Designing a nanobody against an ascorbate-specific EIIA protein

A binder at this site has to cover greasy side chains while accommodating the histidines and charged groups beside them, which are costly to bury without a partner. The target is the ascorbate-specific PTS system EIIA component from Lactobacillaceae, and the binder is a nanobody of 118 residues. All structures and outcomes here are computed predictions, not laboratory measurements.

Target sequence: MSDTLEITPQEIQLNATASNWEDAIKVASKPLVDSNRITDAYVNNMIESVKKLGPYIVIAPGLALGHARPSEAVKETSFAITTFQNGIKFGNKDNDPVDLVVILASTSDTAHLSLLQKIVTFLNDSKNLDTLRGATTHADAVLIANKINGGNQHESS

Starting nanobody: EVQLVESGGGLVQPGGSLRLSCAASGYFSILMPVGWYRQAPGKGREFVAAIYGPSVTKYADSVKGRFTISRDNSKNTVYLQMNSLRAEDTAVYYCAASPYFDSRFDYWGQGTQVTVSS

A model of the two together, with the target as the first chain:
């Protein structure tokens, strides 16, 4: 996995809306579908996994990590971040409602582990979560992207 | 890389209790699905319990009400509290983890022996 995997403001969507959890996954995936990093098949894989196994991807209060195993539906390892104006019910009694969906797409298991570590490191800091949830503007999205990209080095002081 | 190390196995009388621990190295162990499987001599590996995220749990019918899976995020550790143990619970118990939220587990520990015998 490249140490330089980065996000741009184009993969950050702030104050989005969705009608339900399936729609939330589709909305959250749109930057990656539109940039041809994943196909609609990957989006469907994520939705079908939630239908089959339940809302286990809701891993913390308000936070879902949408992902599926690597397949040919993933063209490039990538991720996207979306905040939602209102809470969305995924059916997870402990962590609903969801206002933050991160989509992870990986071309290999090794790439997935690296990407997951990057995202978890960023989101495990409550200041980063507060910043993301309070963000409303493109300038906010730029700051968030820089923080994610800078924090992924681990060697930066 | 994810590495898993089980501990807490041993010899116990029927009706007794043991707590197994699965210590994970690596960032993903706190948020990853973690499961317990067991394998008795001459038998296949059997699902026991799993935890998804902070609190969503799943149990095999044979252990419901007797076993409890939990996790301590501060220690990167998942526990299996085993109460009311029976002879048929005798097995090597394996911890398993996956970075994906499906029913497949990619990383496996070496196992810890649990023996229930009078």
């Amino acid at each position: 996995m490249s140490d330089t995997l980065e996000i741009t403001p184009q993969e950050i969507q702030l104050n989005a809306t969705a009608s339900n959890w399936e729609d939330a996954i589709k909305v959250a995936s749109k930057p990656l579908v539109d940039s041809n990093r994943i196909t609609d098949a990957y989006v469907n894989n994520m939705i079908e996994s939630v239908k089959k196994l339940g809302p286990y991807i809701v891993i913390a209060p308000g936070l879902a990590l949408g992902h599926a195993r690597p397949s040919e539906a993933v063209k490039e390892t990538s991720f996207a971040i979306t905040t939602f104006q209102n809470g969305i019910k995924f059916g997870n009694k402990d962590n609903d409602p969801v206002d933050l969906v991160v989509i992870l797409a990986s071309t290999s298991d090794t790439a997935h582990l690296s990407l997951l570590q990057k995202i978890v490191t960023f989101l495990n800091d409550s200041k980063n979560l507060d910043t993301l949830r309070g963000a409303t503007t493109h300038a906010d999205a730029v700051l968030i992207a820089n923080k994610i990209n800078g924090g992924n080095q681990h060697e930066s002081s | 890389e994810v590495q898993l190390v089980e501990s807490g196995g041993g010899l116990v009388q029927p009706g007794g209790s043991l707590r197994l621990s699965c210590a994970a190295s690596g960032y993903f162990s706190i948020l990853m699905p973690v499961g317990w499987y067991r394998q008795a001599p001459g038998k296949g590996r059997e699902f026991v319990a799993a935890i998804y995220g902070p609190s969503v749990t799943k149990y095999a019918d044979s252990v419901k009400g007797r076993f409890t899976i939990s996790r301590d995020n501060s220690k990167n550790t998942v526990y299996l509290q085993m109460n009311s143990l029976r002879a048929e619970d005798t097995a090597v118990y394996y911890c398993a983890a996956s970075p994906y939220f499906d029913s497949r587990f990619d990383y496996w520990g070496q196992g810890t022996q649990v023996t229930v015998s009078s």

Numbering runs sequentially along each chain, without an antibody scheme, and every mutation is in the binder. Of its binding loops, CDR1 starts near target I59 and L116, CDR2 near target Y56, and CDR3 around target H67, R69 and H112. Each mutant is compared with the working design, the best so far.

The first mutant combines Y52W and D102E. Binder Y52 rests against target Y56, while binder D102 packs against target R69 and forms a salt bridge with it. Predicted affinity is essentially unchanged, so the starting design stays. W52 and E102 keep the ring contact and the salt bridge, probably because each preserves the original chemistry.

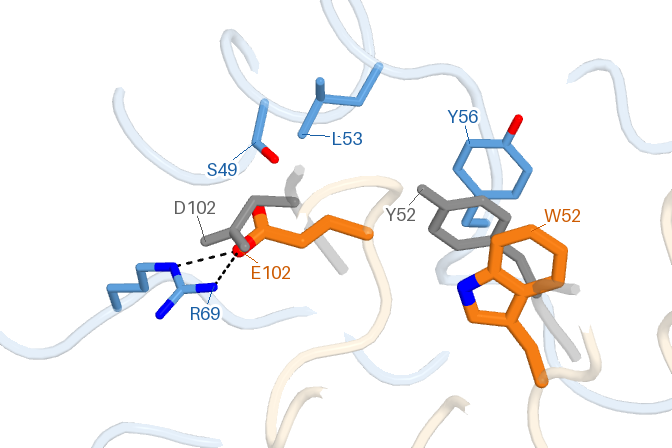
Y52W and D102E near target Y56 and R69, with old side chains gray, new ones orange and target residues blue. These views use one predicted model apiece and draw its polar contacts as dashes; the text counts only contacts that most of the models share.

Next come G53R and Y100K. Binder G53 grazes target I59, whereas Y100 lies against target H67, A68, R69, P70 and H112 and hydrogen bonds to D109. The result is a large predicted loss, with no reliable binding pose. Lysine may be repelled by target R69, or arginine may not fit in place of glycine.

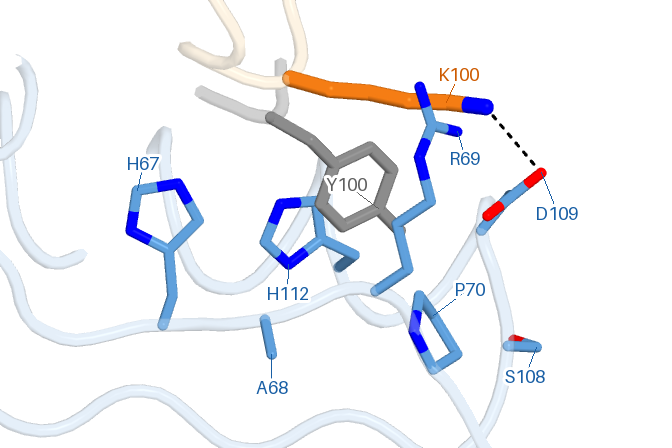
Y100K beside target H67, R69, D109 and H112.

S55R and Y100R replace the same tyrosine along with a serine that hydrogen bonds to target D94. The pair is expected to reduce affinity sharply. The binder cannot be placed with confidence, so blaming the lost ring or the added positive charge remains an inference.

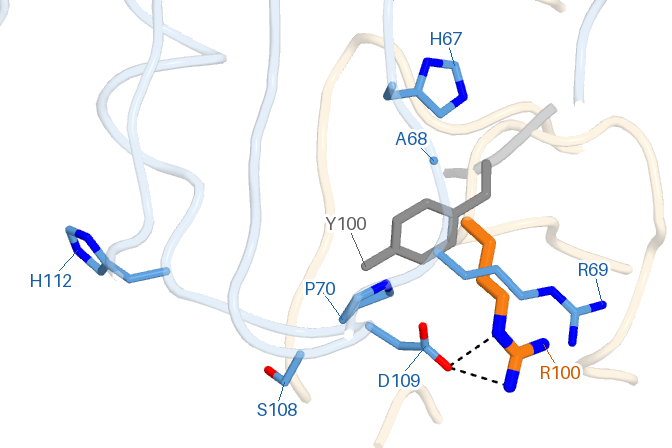
Y100R beside target H67, R69, D109 and H112.

Y100T and F101G shrink that tyrosine and its neighbor. Binder F101 touches target Y56, I57, I59 and H67, and its backbone hydrogen bonds to target S49 and H67. This is a predicted gain, and both mutations enter the working design. T100 still touches target A68, R69 and H112, and the G101 backbone bonds to target Y56. Binder L31 now reaches target L65 and L116, and binder K58 reaches target L53. Removing bulk may let the other loops settle closer, though neither mutation can take the credit alone.

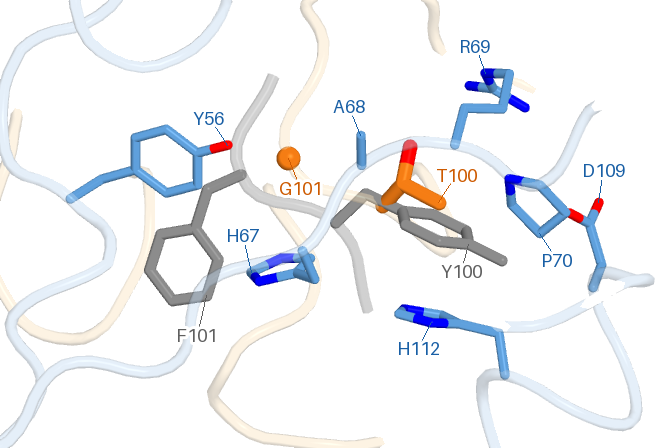
Y100T and F101G with target Y56, H67, R69 and H112.

S98W, T100Q and S103L enlarge the new threonine and two serines, which hydrogen bond to target R69 and K52 respectively. A large predicted loss follows, and no dependable pose emerges. Crowding and lost hydrogen bonds are both plausible causes.

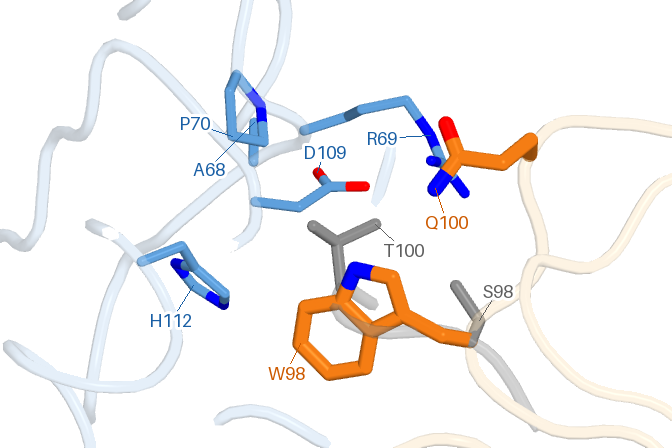
S98W and T100Q laid onto the earlier design's pose, near target R69, D109 and H112.

P99Y replaces a proline that touches target D109 and bonds through its backbone to target H112. Expected affinity holds level, and the mutation is not kept. Y99 preserves those contacts and adds target L113, apparently too little to matter here.

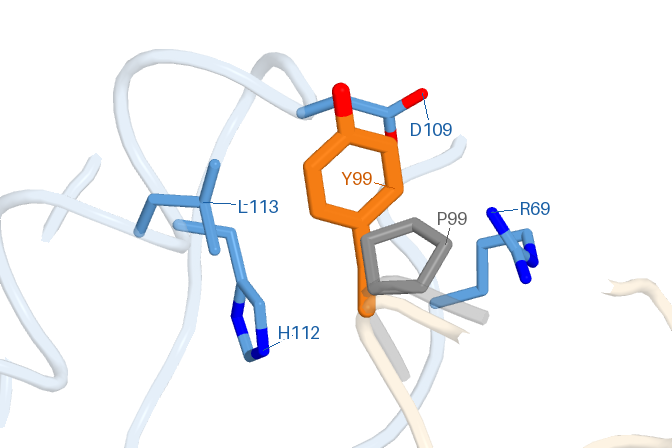
P99Y with target D109, H112 and L113.

V56I lengthens a binder valine lying against target Y56. The prediction is about the same, so valine stays. I56 also reaches target P55, while binder S55 and the T100 backbone gain hydrogen bonds to target D94 and H67 respectively. Extra contacts do not always mean a better design.

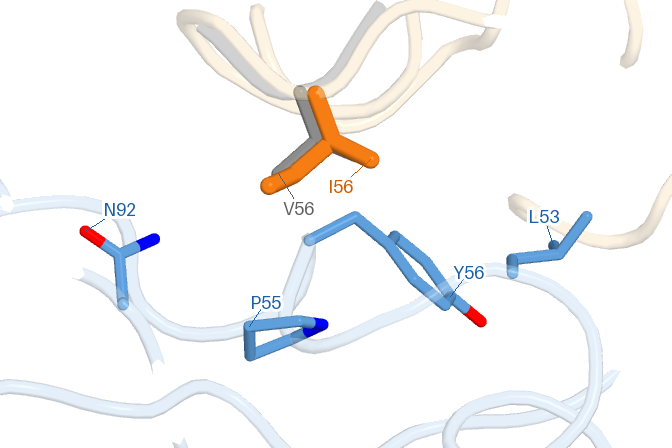
V56I near target P55 and Y56.

P54S and R104E come together. Binder P54 packs against target I59, and R104 lies along target R69, making a backbone hydrogen bond despite their like charges. The mutant is expected to reduce affinity. S54 has no steady contact, and E104 only brushes target R69. An opposite charge looks attractive on paper, but may not repay the packing lost at both positions.

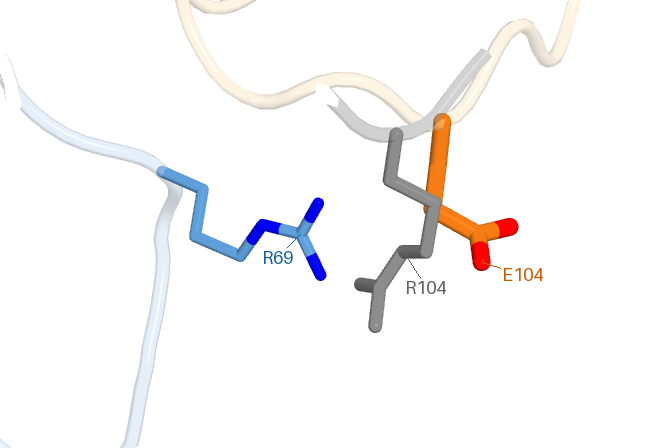
R104E beside target R69.

Another mutant pairs P54S with T100L, changing the proline on target I59 and the threonine on target A68, R69 and H112. It gives a predicted loss. L100 contacts target R69, D109 and H112, but S54 scarcely reaches I59, and binder S98 loses its hydrogen bond to target R69. The proline, replaced in both of these mutants, may help hold CDR2 in shape.

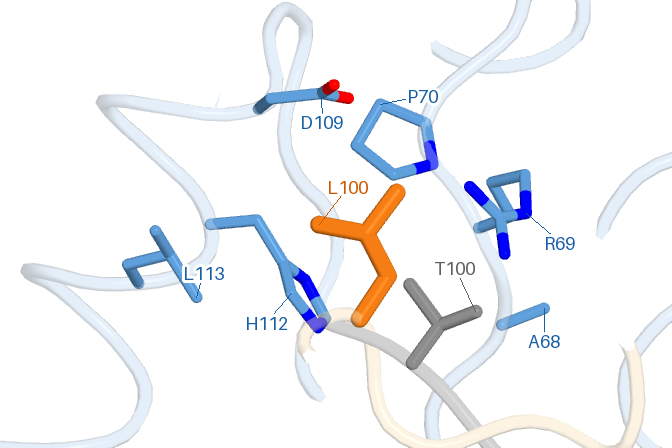
T100L among target R69, D109 and H112.

K58Y, P99Y and T100Y put tyrosines in place of the lysine on target L53, the proline on target D109 and the threonine beside target R69. The combination is expected to enhance affinity and becomes the working design. Y58 packs against target L53 and hydrogen bonds to its backbone, and Y99 touches target D109 and L113. Y100 spans target A68, R69, P70 and H112 and recovers the hydrogen bond to D109. Tyrosine's ring and hydroxyl probably suit this partly polar surface, although the contributions cannot be separated. The result also suggests that the earlier gain did not depend on threonine.

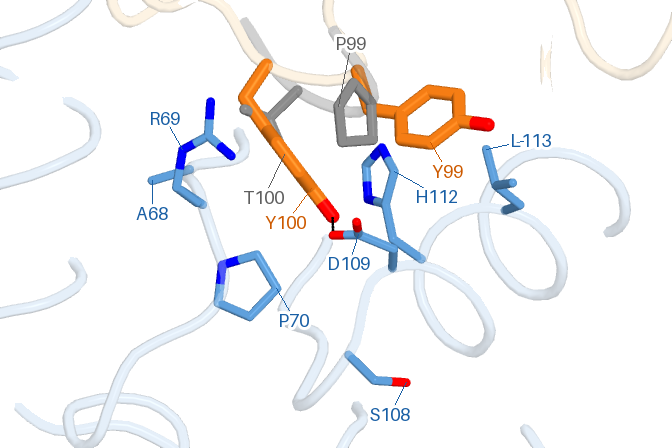
P99Y and T100Y with target R69, P70, D109, H112 and L113.

L31F enlarges a leucine nestled among target I59, L65, H67 and L116. The outcome is a predicted loss. F31 reaches target V120 but leaves H67, and binder I30 loses target I59. Both side chains are hydrophobic, so shape is the likely difficulty.

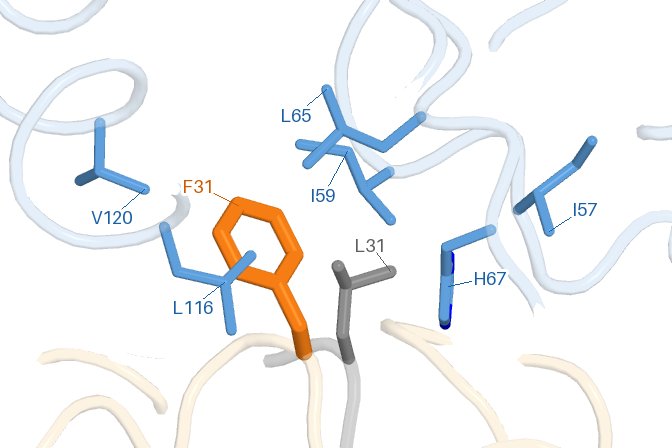
L31F among target I59, L65, H67, L116 and V120.

S29D, L31W and Y99S alter that leucine, a serine just touching target L116, and the tyrosine on target D109 and L113. Predicted affinity falls steeply, with no trustworthy pose. Tryptophan may be too bulky, in line with the phenylalanine result, but the new charge or missing tyrosine could also contribute.

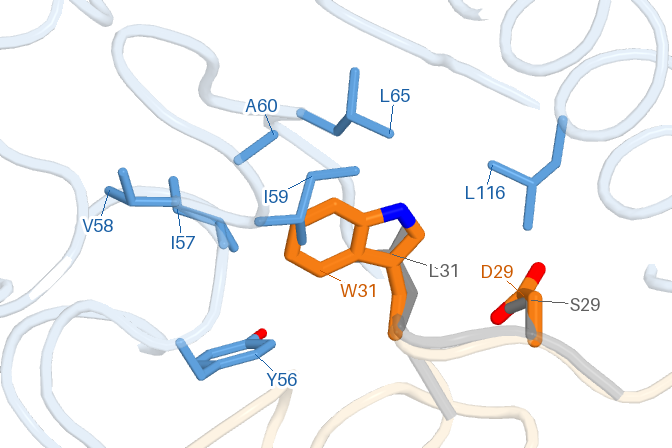
S29D and L31W laid onto the earlier design's pose, near target I59, L65 and L116.

Y100Q, D102E and S103T change the tyrosine bonded to target D109, the aspartate paired with target R69, and a serine grazing target L53. The predicted loss is large. Q100 hydrogen bonds to target H112 but gives up P70 and D109, E102 keeps the salt bridge, and T103 touches target K52 and L53. Since D102E was tolerated in an earlier pair, losing the tyrosine is a reasonable suspect.

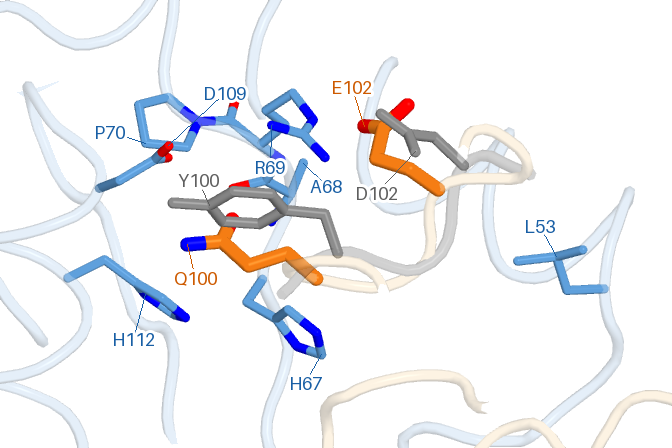
Y100Q and D102E with target R69, P70, D109 and H112.

P54V, D102P and R104D replace the proline on target I59 and two partners of target R69, the bridging aspartate and the neighboring arginine. They are expected to reduce affinity greatly. No convincing pose remains to inspect, but proline cannot form a salt bridge and may distort CDR3.

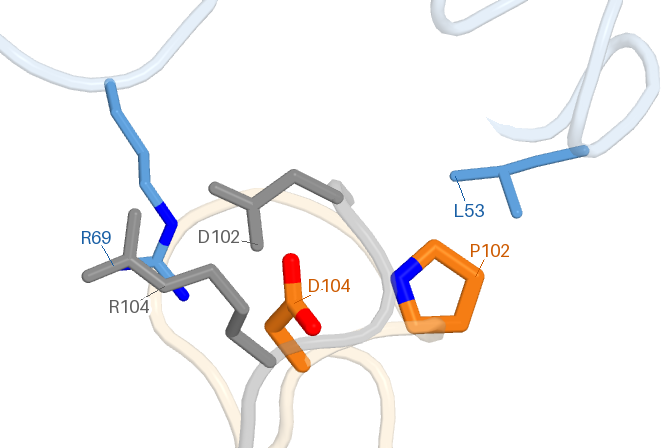
D102P and R104D near target L53 and R69.

Y58K, Y99L and Y100L exchange the tyrosines lying on target L53, L113 and R69 respectively. This brings a predicted loss. Much of the packing survives, but the hydrogen bonds to the target's L53 backbone and D109 disappear, suggesting that the tyrosines supply more than greasy bulk.

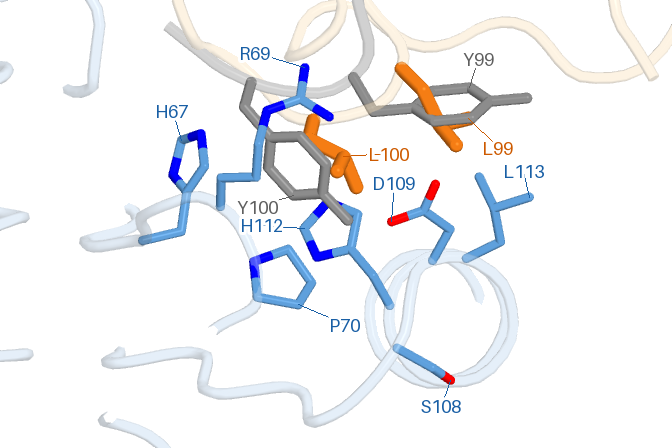
Y99L and Y100L with target R69, D109, H112 and L113.

Y107V changes a residue with only glancing contact to target D109. The mutant shows a large predicted loss. V107 makes no steady target contact, and binder Y27 loses target L113, while other contacts appear. These shifts do not explain the size of the loss; perhaps the tyrosine supports the loop's own structure.

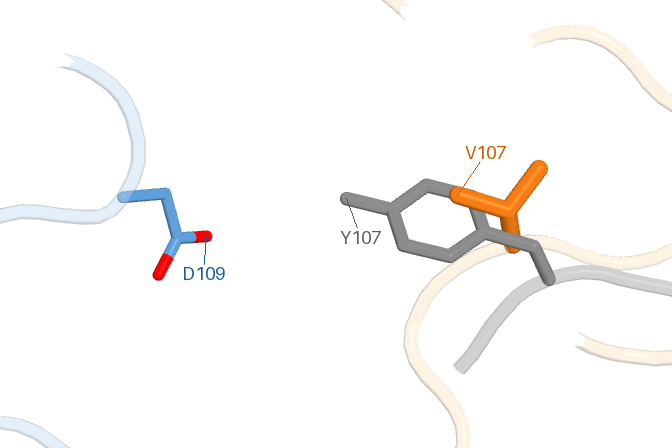
Y107V near target D109.

V56I returns in the current background, where the valine already touches target P55 and Y56. This time it is a predicted gain and is kept. I56 touches the same residues, so the contacts offer no clear explanation, though it may fit more snugly now that Y58 lies nearby in the binder.

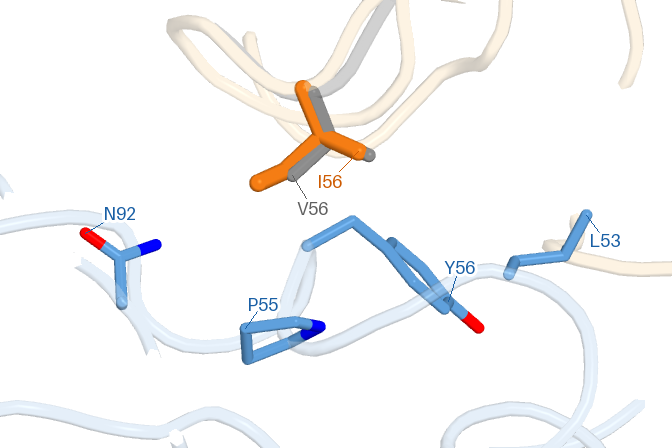
V56I with target L53, P55 and Y56.

The best design overall carries V56I, K58Y, P99Y and F101G, with position 100 back at its original tyrosine. It represents a large predicted gain over the start, and its interface is modelled with moderate confidence.

Final nanobody: EVQLVESGGGLVQPGGSLRLSCAASGYFSILMPVGWYRQAPGKGREFVAAIYGPSITYYADSVKGRFTISRDNSKNTVYLQMNSLRAEDTAVYYCAASYYGDSRFDYWGQGTQVTVSS

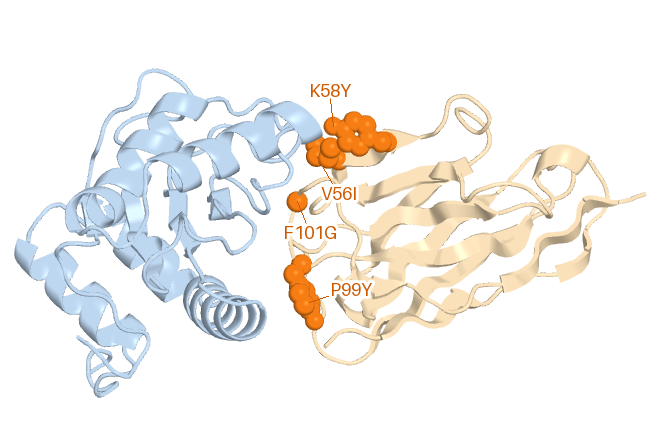
The final complex, with the target pale blue, the binder pale orange and side chains that differ from the start as orange spheres.

The predictions favor a binder that surrounds target R69 with acids at 102 and 106 and a tyrosine at 100 that also hydrogen bonds to target D109. They favor glycine at 101 and tyrosines at 58 and 99, against target L53 and L113, although these gains all came in combinations. The hydrophobic contacts appear to need the right size: leucine at 31 and proline at 54 against target I59, and, in the final background, isoleucine at 56 against target P55 and Y56.

They disfavor aromatic bulk at binder position 31 and valine in place of Y107. With less certainty, because other mutations came along, they also argue against lysine, arginine, glutamine or leucine at 100, against replacing P54, and against an acid at 104, however inviting the target's nearby positive charge appears.